# A helical minibinder on a MoaB/Mog domain

The starting design is a 74-residue minibinder that lays its second and third helices against a bacterial MoaB/Mog domain-containing protein. All structures and verdicts on binding here are computed, not measured.

Target sequence: MEKNITSYVIVSSDRASQGTYEDKAGPAAQNWLCSNGYKNKGVVIIPDNPKILRDKLLEILETVDVVVVSGGTGLGPRDITPQTLRDLSDYEIPGFGERLRQESLKYSLNSYLSRCGGYVKNDKLILALPGNPKAVTEQLDILSELLPNAVCALRGECKHRNRTSS

Starting binder sequence: MKSPDELYEEVKAAYEAVKAAGGEFTELADAIFNAVDFAREVFPDSEDDLDYLRFRLRRDARRLRRMLEELRAQ

Backbone model:
Amino acid sequence: MEKNITSYVIVSSDRASQGTYEDKAGPAAQNWLCSNGYKNKGVVIIPDNPKILRDKLLEILETVDVVVVSGGTGLGPRDITPQTLRDLSDYEIPGFGERLRQESLKYSLNSYLSRCGGYVKNDKLILALPGNPKAVTEQLDILSELLPNAVCALRGECKHRNRTSS
Amino acid sequence: MKSPDELYEEVKAAYEAVKAAGGEFTELADAIFNAVDFAREVFPDSEDDLDYLRFRLRRDARRLRRMLEELRAQ
């Protein structure tokens, strides 16, 4: 399937935004996206701050189809990504989080503690993924076939097999 | 079972063949190989990480070989 899908990566990390930690999750996600045919428009690093994340997302979503938000998906007090996306978004795609947790169970029962998932705002896709470089690429692999299908459906370009009620 | 180094050499050989053929897959092949180099640098040495790395390397070698086959068919 031809991608022709644009993307952007937001890294949410206090340490990386302060320059005290070299971020490798952003490059990992960008490399994954490019190697899977996406036209990635950039990577930005922001602190773990709900207002900054919301404002950056609203700006970026005007110009791309998919935003990957790496970081802030755990259970700590600075893990604000899922709450921010839930409050911002029109709706969640529960199946993204479900598939990510299901596929990760073979490695660890702790996958049930993950708050990763997918959200939709203005017909654009937002992914909440982990901040670890290997984990973000593994989760993109798990979602790899779903991502273009979701974008296609959100654009109104995919023919759905389900019959409509109307 | 092939080691990650053996699989990397397969990816590299396939990548170089696609590059030498030229054409429409050059940019995508570059992106794939850059991602492979990054993964080898960044992913840690545990057995689970090596299994994931092997998976990616096998997949990427197959992808590059399919690109080469398509270029040859033109």

The binder's second helix presents a row of nonpolar side chains. Leu28, Ala31 and Ile32 gather around the target's Ser35, with Ala31 also reaching the target's Cys34, while Ala35 rests on the target's Asn31. Further along, Phe38 covers the target's Lys24, Pro27 and Ala28, and Val42 touches the same lysine.

A neighbouring target helix carries Lys134, Thr137, Glu138 and Asp141. The binder's Phe43 leans on that lysine, and its loop residue Asp49 forms a salt bridge with it. From the binder's third helix, Tyr52 lies against the target's Lys134 and Glu138 and hydrogen bonds to Thr137 and Asp141. The binder's Arg59 also pairs with Asp141, and its Arg63 hydrogen bonds to the backbone of the target's Ser35.

Every swap is made in the binder, and each design is built on and compared with the current lead, initially this starting sequence.

## The second helix and its surroundings

With alanine 35 changed to valine, the design is predicted to be a far inferior binder. Ala35 sits against the target's Asn31, whereas the valine version cannot be placed reliably on the target. Valine branches close to the backbone and suits helices less well, so it may be awkward where two helices approach closely.

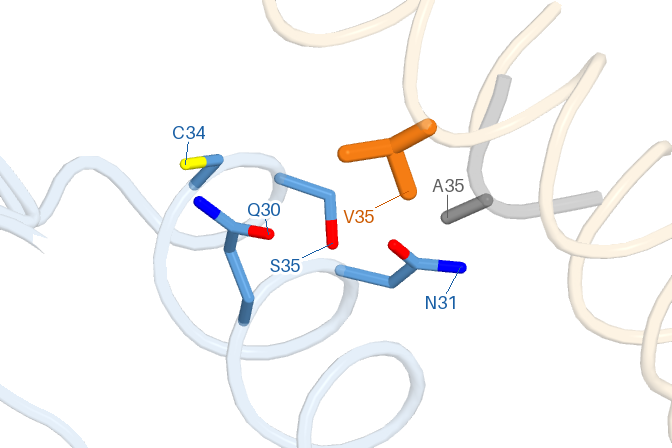
Alanine 35 to valine near the target's Gln30, Asn31, Cys34 and Ser35, with the old side chain gray, the new one orange and target residues blue. Dashes in these pictures mark polar contacts in a single prediction; a bond that most other predictions lack is treated as absent in the text.

The next design pairs phenylalanine 43 to isoleucine with arginine 56 to methionine. Predicted affinity: much worsened. In the lead, Phe43 rests on the target's Lys134, and Arg56 only grazes the target's Thr137 and Asp141. No dependable arrangement emerges for the pair, and this design alone cannot say which swap is responsible.

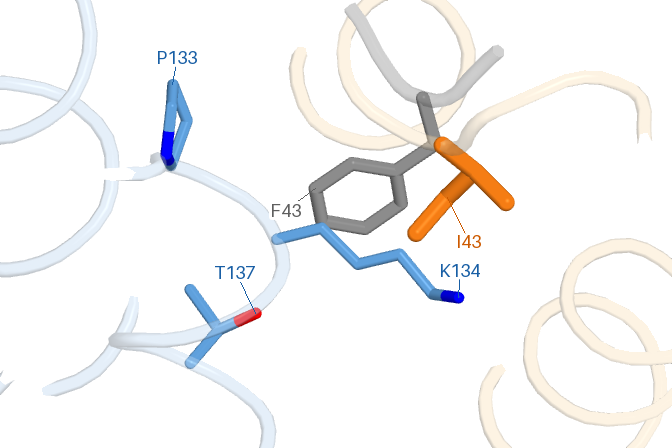
Phenylalanine 43 to isoleucine, overlaid on the earlier design's pose, beside the target's Pro133, Lys134 and Thr137.

Once alanine 35 to serine is introduced, the modelled interaction weakens, though less than with valine. The alanine's contact with the target's Asn31 again gives way to an uncertain placement. Serine is small but polar, and it also favors helices less than alanine does. Both results fit a position that needs a compact, helix-forming residue.

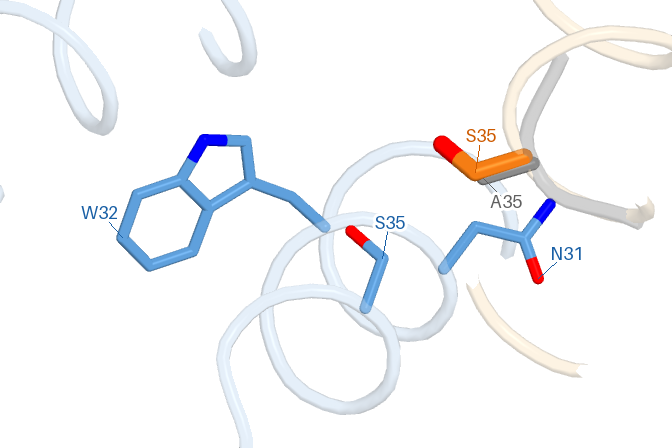
Alanine 35 to serine beside the target's Asn31, Trp32 and Ser35.

With asparagine 34 to arginine and aspartate 45 to glutamate installed, the design is expected to be a superior binder. Neither position holds a steady contact with the target before or after, so contacts do not explain the gain. Arginine suits a helix better than asparagine, which could help, but the two swaps cannot be separated. Both carry forward in the new lead.

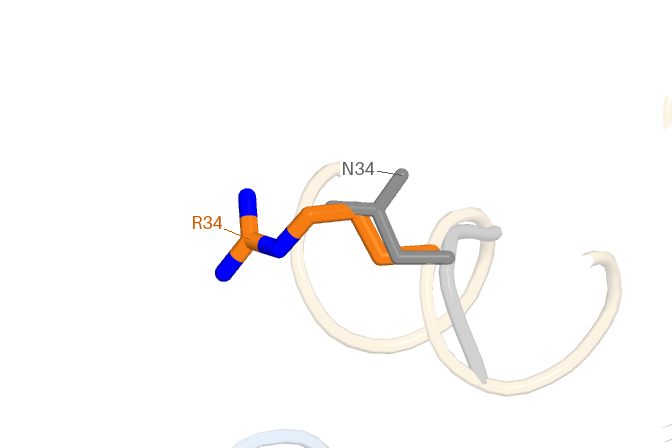
Asparagine 34 to arginine, with no target residue close enough to be drawn.

The swap of alanine 21 to leucine comes next. Computed affinity: improved. This position in the first helix stays clear of the target with either side chain, yet the binder's Phe43 gains a contact with the target's Thr137. The larger residue may act indirectly, by adjusting how the binder's helices settle together. Leu21 joins the current lead.

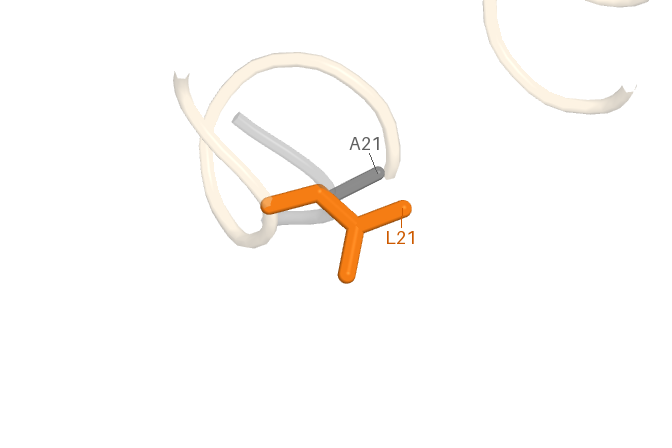
Alanine 21 to leucine, with no target residue near enough to appear.

Once alanine 31 to leucine and isoleucine 32 to threonine are introduced, the predicted interaction weakens sharply. In the lead, Ala31 touches the target's Cys34 and Ile32 the target's Ser35, but the altered binder finds no convincing fit. Leucine could crowd a close approach, and threonine trades nonpolar surface for a hydroxyl. Either or both may matter.

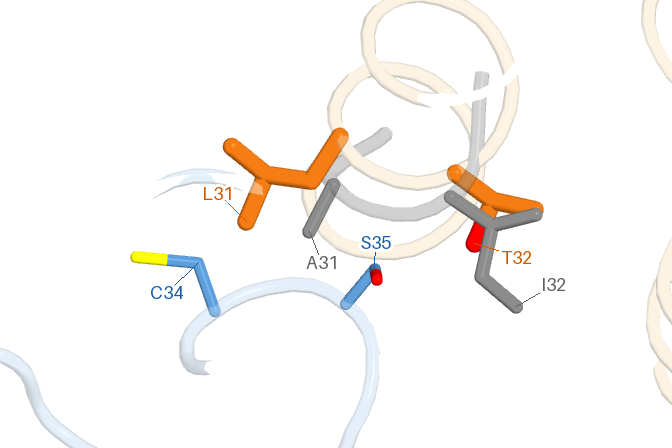
Alanine 31 to leucine and isoleucine 32 to threonine, facing the target's Cys34 and Ser35.

## Aromatic and charged contacts

With tyrosine 52 changed to arginine, the model gives a far inferior binder. The tyrosine lies across the target's Lys134 and Glu138 and hydrogen bonds to its Asp141, while the arginine design has no trustworthy position. A positive charge might seem suited to two acidic neighbours, but a flexible chain probably cannot replace a flat ring with a well-placed hydroxyl.

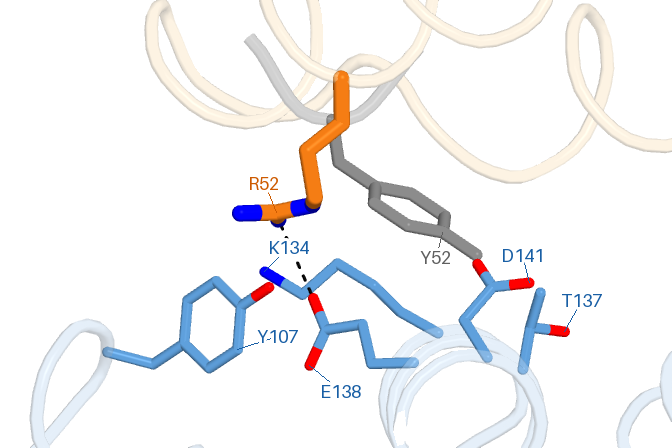
Tyrosine 52 to arginine among the target's Tyr107, Lys134, Thr137, Glu138 and Asp141.

Another design combines phenylalanine 43 to methionine with arginine 63 to lysine. Expected affinity: much worsened. The lead's Phe43 now spans the target's Pro133, Lys134 and Thr137, and Arg63 bonds to the backbone of the target's Ser35. The new complex is too uncertain to show what survives. Each swap keeps the general chemistry but loses a planar group, and their shares of the loss are unresolved here.

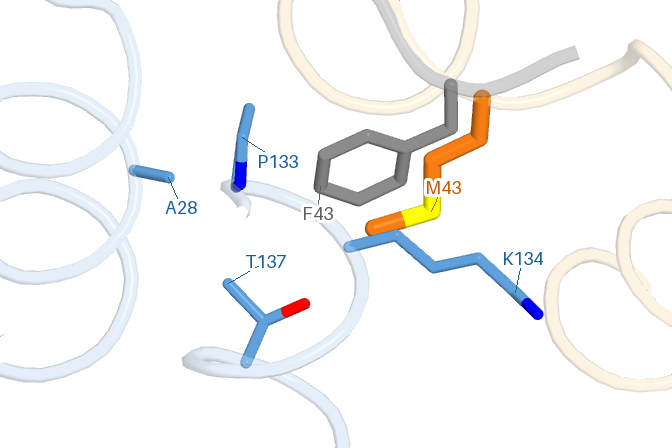
Phenylalanine 43 to methionine beside the target's Ala28, Pro133, Lys134 and Thr137.

Once glutamate 27 to aspartate and aspartate 49 to glutamate are introduced, the computed interaction weakens. The lead's Glu27 forms a salt bridge with the target's Lys39, which the shorter aspartate fails to keep. Glu49 still touches the target's Lys134 but no longer forms a salt bridge with it. Meanwhile, the binder's Phe38 shifts from the target's Asn31 to Lys24, and its Val42 picks up the target's Pro133. Both charges are conserved and both bridges vanish, suggesting that reach matters, although neither swap is isolated.

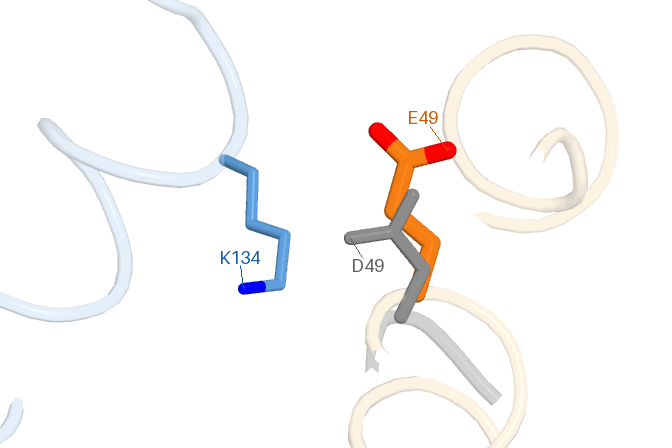
Aspartate 49 to glutamate next to the target's Lys134.

With phenylalanine 43 changed to lysine, the design is predicted to be a far inferior binder. Where the ring covers the target's Pro133, Lys134 and Thr137, the lysine only brushes Lys134, a residue of like charge. The disturbance spreads: the binder's Glu27, Phe38 and Val42 lose their respective contacts with the target's Lys39, Asn31 and Lys24, and its Asp49 ends up near the target's similarly charged Glu138. The ring appears to help seat the whole binder.

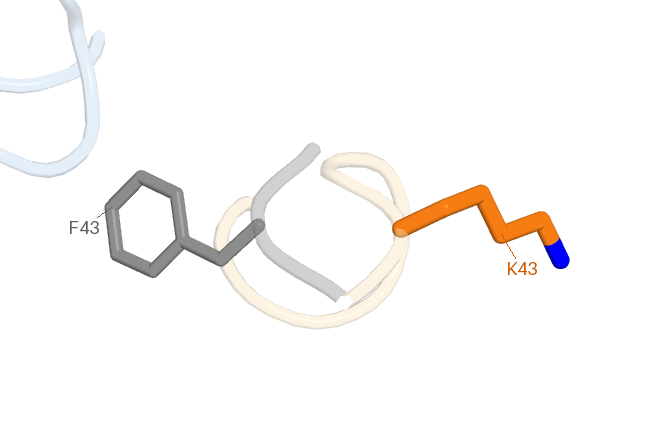
Phenylalanine 43 to lysine, with the old binder overlaid on the new pose and no target residue close enough to be drawn.

Arginine 63 to lysine is now tried alone. Modelled affinity: worsened. The hydrogen bond to the backbone of the target's Ser35 is replaced by one to the target's Asn36. Arginine's longer reach and broader hydrogen-bonding group may suit the end of this target helix better. The loss is smaller than when methionine 43 accompanies it, implying that the methionine carries a cost of its own.

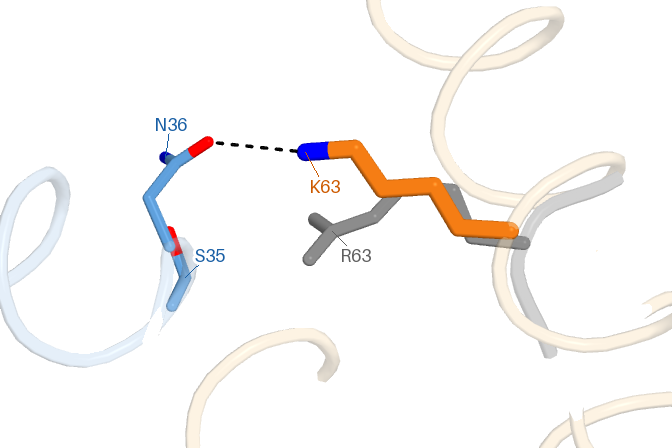
Arginine 63 to lysine beside the target's Ser35 and Asn36.

## The Ser35 corner and the Asp141 edge

Once leucine 28 to phenylalanine is introduced, the interaction is expected to weaken greatly. Leucine nestles against the target's Ser35, but the phenylalanine design settles into no reliable orientation. Both side chains are nonpolar, so the likely difficulty is fitting a larger, rigid ring against the end of the target helix.

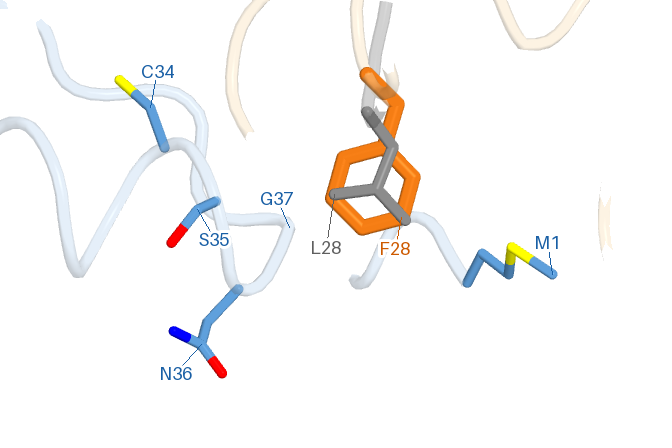
Leucine 28 to phenylalanine near the target's Met1, Cys34, Ser35, Asn36 and Gly37.

With tyrosine 52 to tryptophan and arginine 59 to leucine installed, the design is computed to be an inferior binder. Tryptophan keeps the contacts with the target's Lys134 and Glu138 and adds Thr137, but lacks the tyrosine's hydrogen bond to Asp141. Leu59 gives up the salt bridge to that same aspartate and makes no steady contact. The binder's Arg56 steps in to pair with it, while its Phe43 loses the target's Thr137. Removing two polar partners of Asp141 plausibly explains the loss, though it cannot be divided between the swaps.

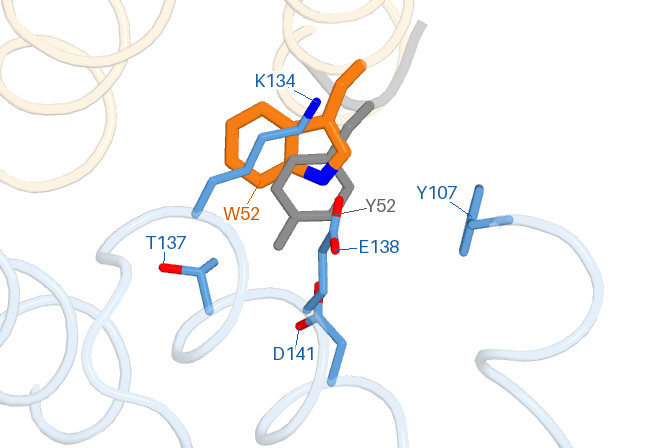
Tyrosine 52 to tryptophan among the target's Tyr107, Lys134, Thr137, Glu138 and Asp141.

Arginine 56 to methionine is next tested by itself. Predicted affinity: greatly improved. Arginine only skims the target's Thr137 and Asp141, and methionine just grazes Thr137, so direct contacts explain little. Elsewhere, the binder's Phe38 trades the target's Asn31 for Lys24, and its Val42 gains the target's Pro133, but the same shifts also occur in the design with Asp27 and Glu49. Methionine may spare the interface a poorly paired charge close to the binder's Arg59.

Met56 is carried into the current lead. The result also points to isoleucine 43 as the likely liability in their earlier pairing, although the lead has changed since then.

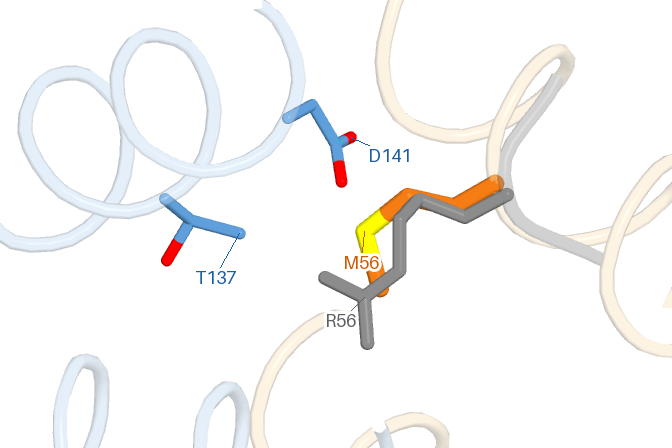
Arginine 56 to methionine beside the target's Thr137 and Asp141.

## Side chains along the second helix

Once leucine 28 to asparagine is introduced, the modelled interaction weakens sharply. Leucine's packing against the target's Ser35 dwindles to a faint touch on Cys34 and Ser35. Although the serine is polar, this corner seems to favor nonpolar cover over a shorter amide.

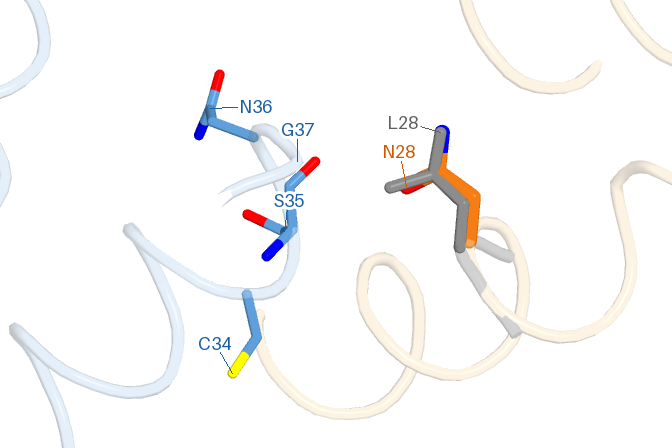
Leucine 28 to asparagine near the target's Cys34, Ser35, Asn36 and Gly37.

With phenylalanine 43 changed to aspartate, the design is expected to be a far inferior binder. The ring's contacts with the target's Pro133, Lys134 and Thr137 give way to an unresolved placement. Aspartate could in principle pair with the lysine, but neither charge tried here replaces the ring. The patch probably calls for a broad nonpolar face against the proline and the lysine's carbon chain.

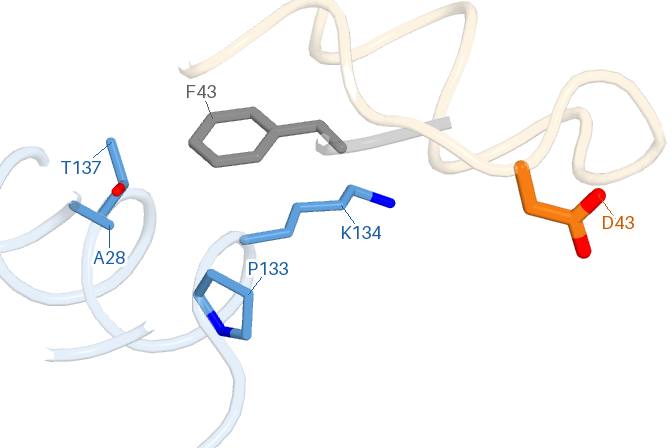
Aspartate in place of phenylalanine 43, overlaid on the earlier design's pose, near the target's Ala28, Pro133, Lys134 and Thr137.

The following design changes leucine 28 to alanine. Computed affinity: much worsened. The methyl group falls short of the target's Ser35 and holds no other steady contact. With larger, more polar and smaller replacements all faring poorly, the position appears to need both leucine's size and its nonpolar character.

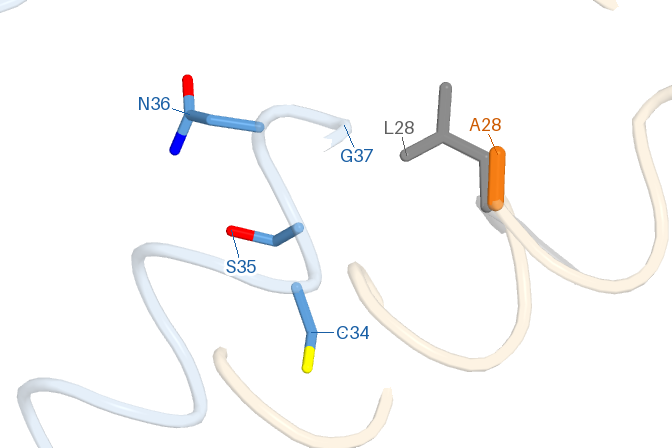
Leucine 28 to alanine opposite the target's Cys34, Ser35, Asn36 and Gly37.

Once arginine 34 to aspartate is introduced, the predicted interaction weakens. In the current lead the arginine lightly touches the target's Asn31 and Cys34, and aspartate keeps only a glancing contact with Asn31. So small a difference explains little. Aspartate, like the original asparagine, is a poor helix former, which may matter as much as the reversed charge.

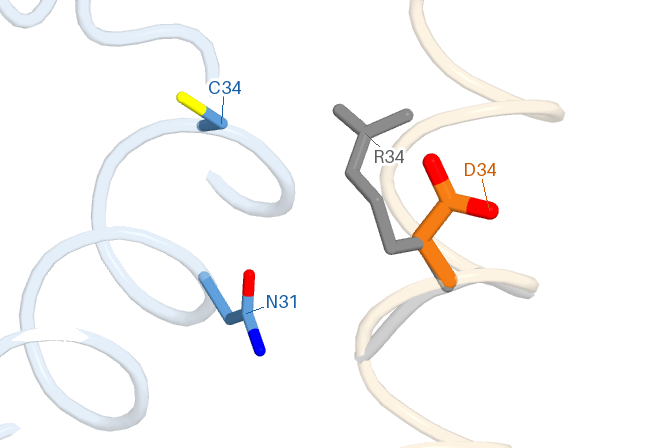
Arginine 34 to aspartate near the target's Asn31 and Cys34.

With phenylalanine 43 changed to tyrosine, the model gives a far inferior binder. The ring still lies on the target's Pro133 and Lys134, and a hydrogen bond replaces its packing against Thr137. The contacts alone would not suggest such a loss. The hydroxyl may crowd the patch or cost more to strip of water than the bond repays. Taken with the other replacements, this suggests a close fit to an unsubstituted phenyl ring.

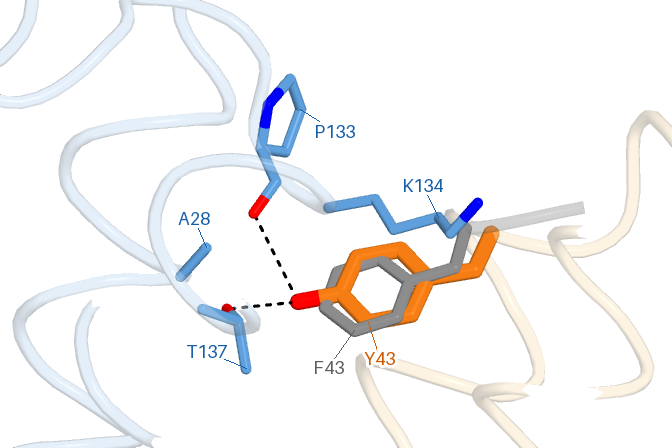
Phenylalanine 43 to tyrosine beside the target's Ala28, Pro133, Lys134 and Thr137.

## What the target favors

The best design overall carries alanine 21 to leucine, asparagine 34 to arginine, aspartate 45 to glutamate and arginine 56 to methionine. It is predicted to bind far better than the start, with a confidently modelled interface, although none of the four swaps falls at a principal contact.

Final binder sequence: MKSPDELYEEVKAAYEAVKALGGEFTELADAIFRAVDFAREVFPESEDDLDYLRFMLRRDARRLRRMLEELRAQ

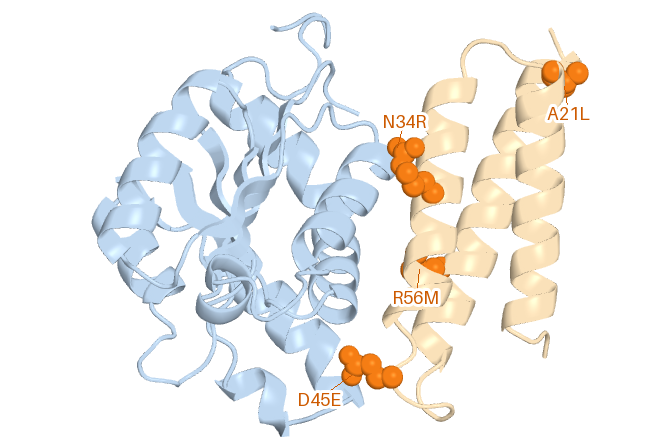
The whole final complex, with the target pale blue, the binder pale orange and the side chains that differ from the start as orange spheres.

Against the target helix bearing Asn31, Cys34 and Ser35, the predictions favor a closely fitted nonpolar face on the binder: leucine at 28, alanine at 35 and, on the evidence of a paired swap, alanine at 31 with isoleucine at 32. Arginine is preferred to lysine at 63, where it bonds to the target's backbone. The binder's Phe38 and Val42 extend the face over the target's Lys24, though neither is varied.

On the target's Pro133, Lys134 and Thr137, the predictions strongly favor phenylalanine at binder position 43. Beside it they favor tyrosine at 52, which combines ring packing with a hydrogen bond to the target's Asp141. Paired swaps also support keeping the binder's Asp49 and Arg59 as partners for the target's Lys134 and Asp141. At the margins, the preferences are methionine at 56, arginine at 34 and leucine at 21.

The predictions disfavor resizing the residues at binder positions 28 and 35 or making them polar, putting a charge in place of the ring at 43 or 52, and adding a hydroxyl at 43. In these models, the favored binder keeps its central contacts intact and is refined around them.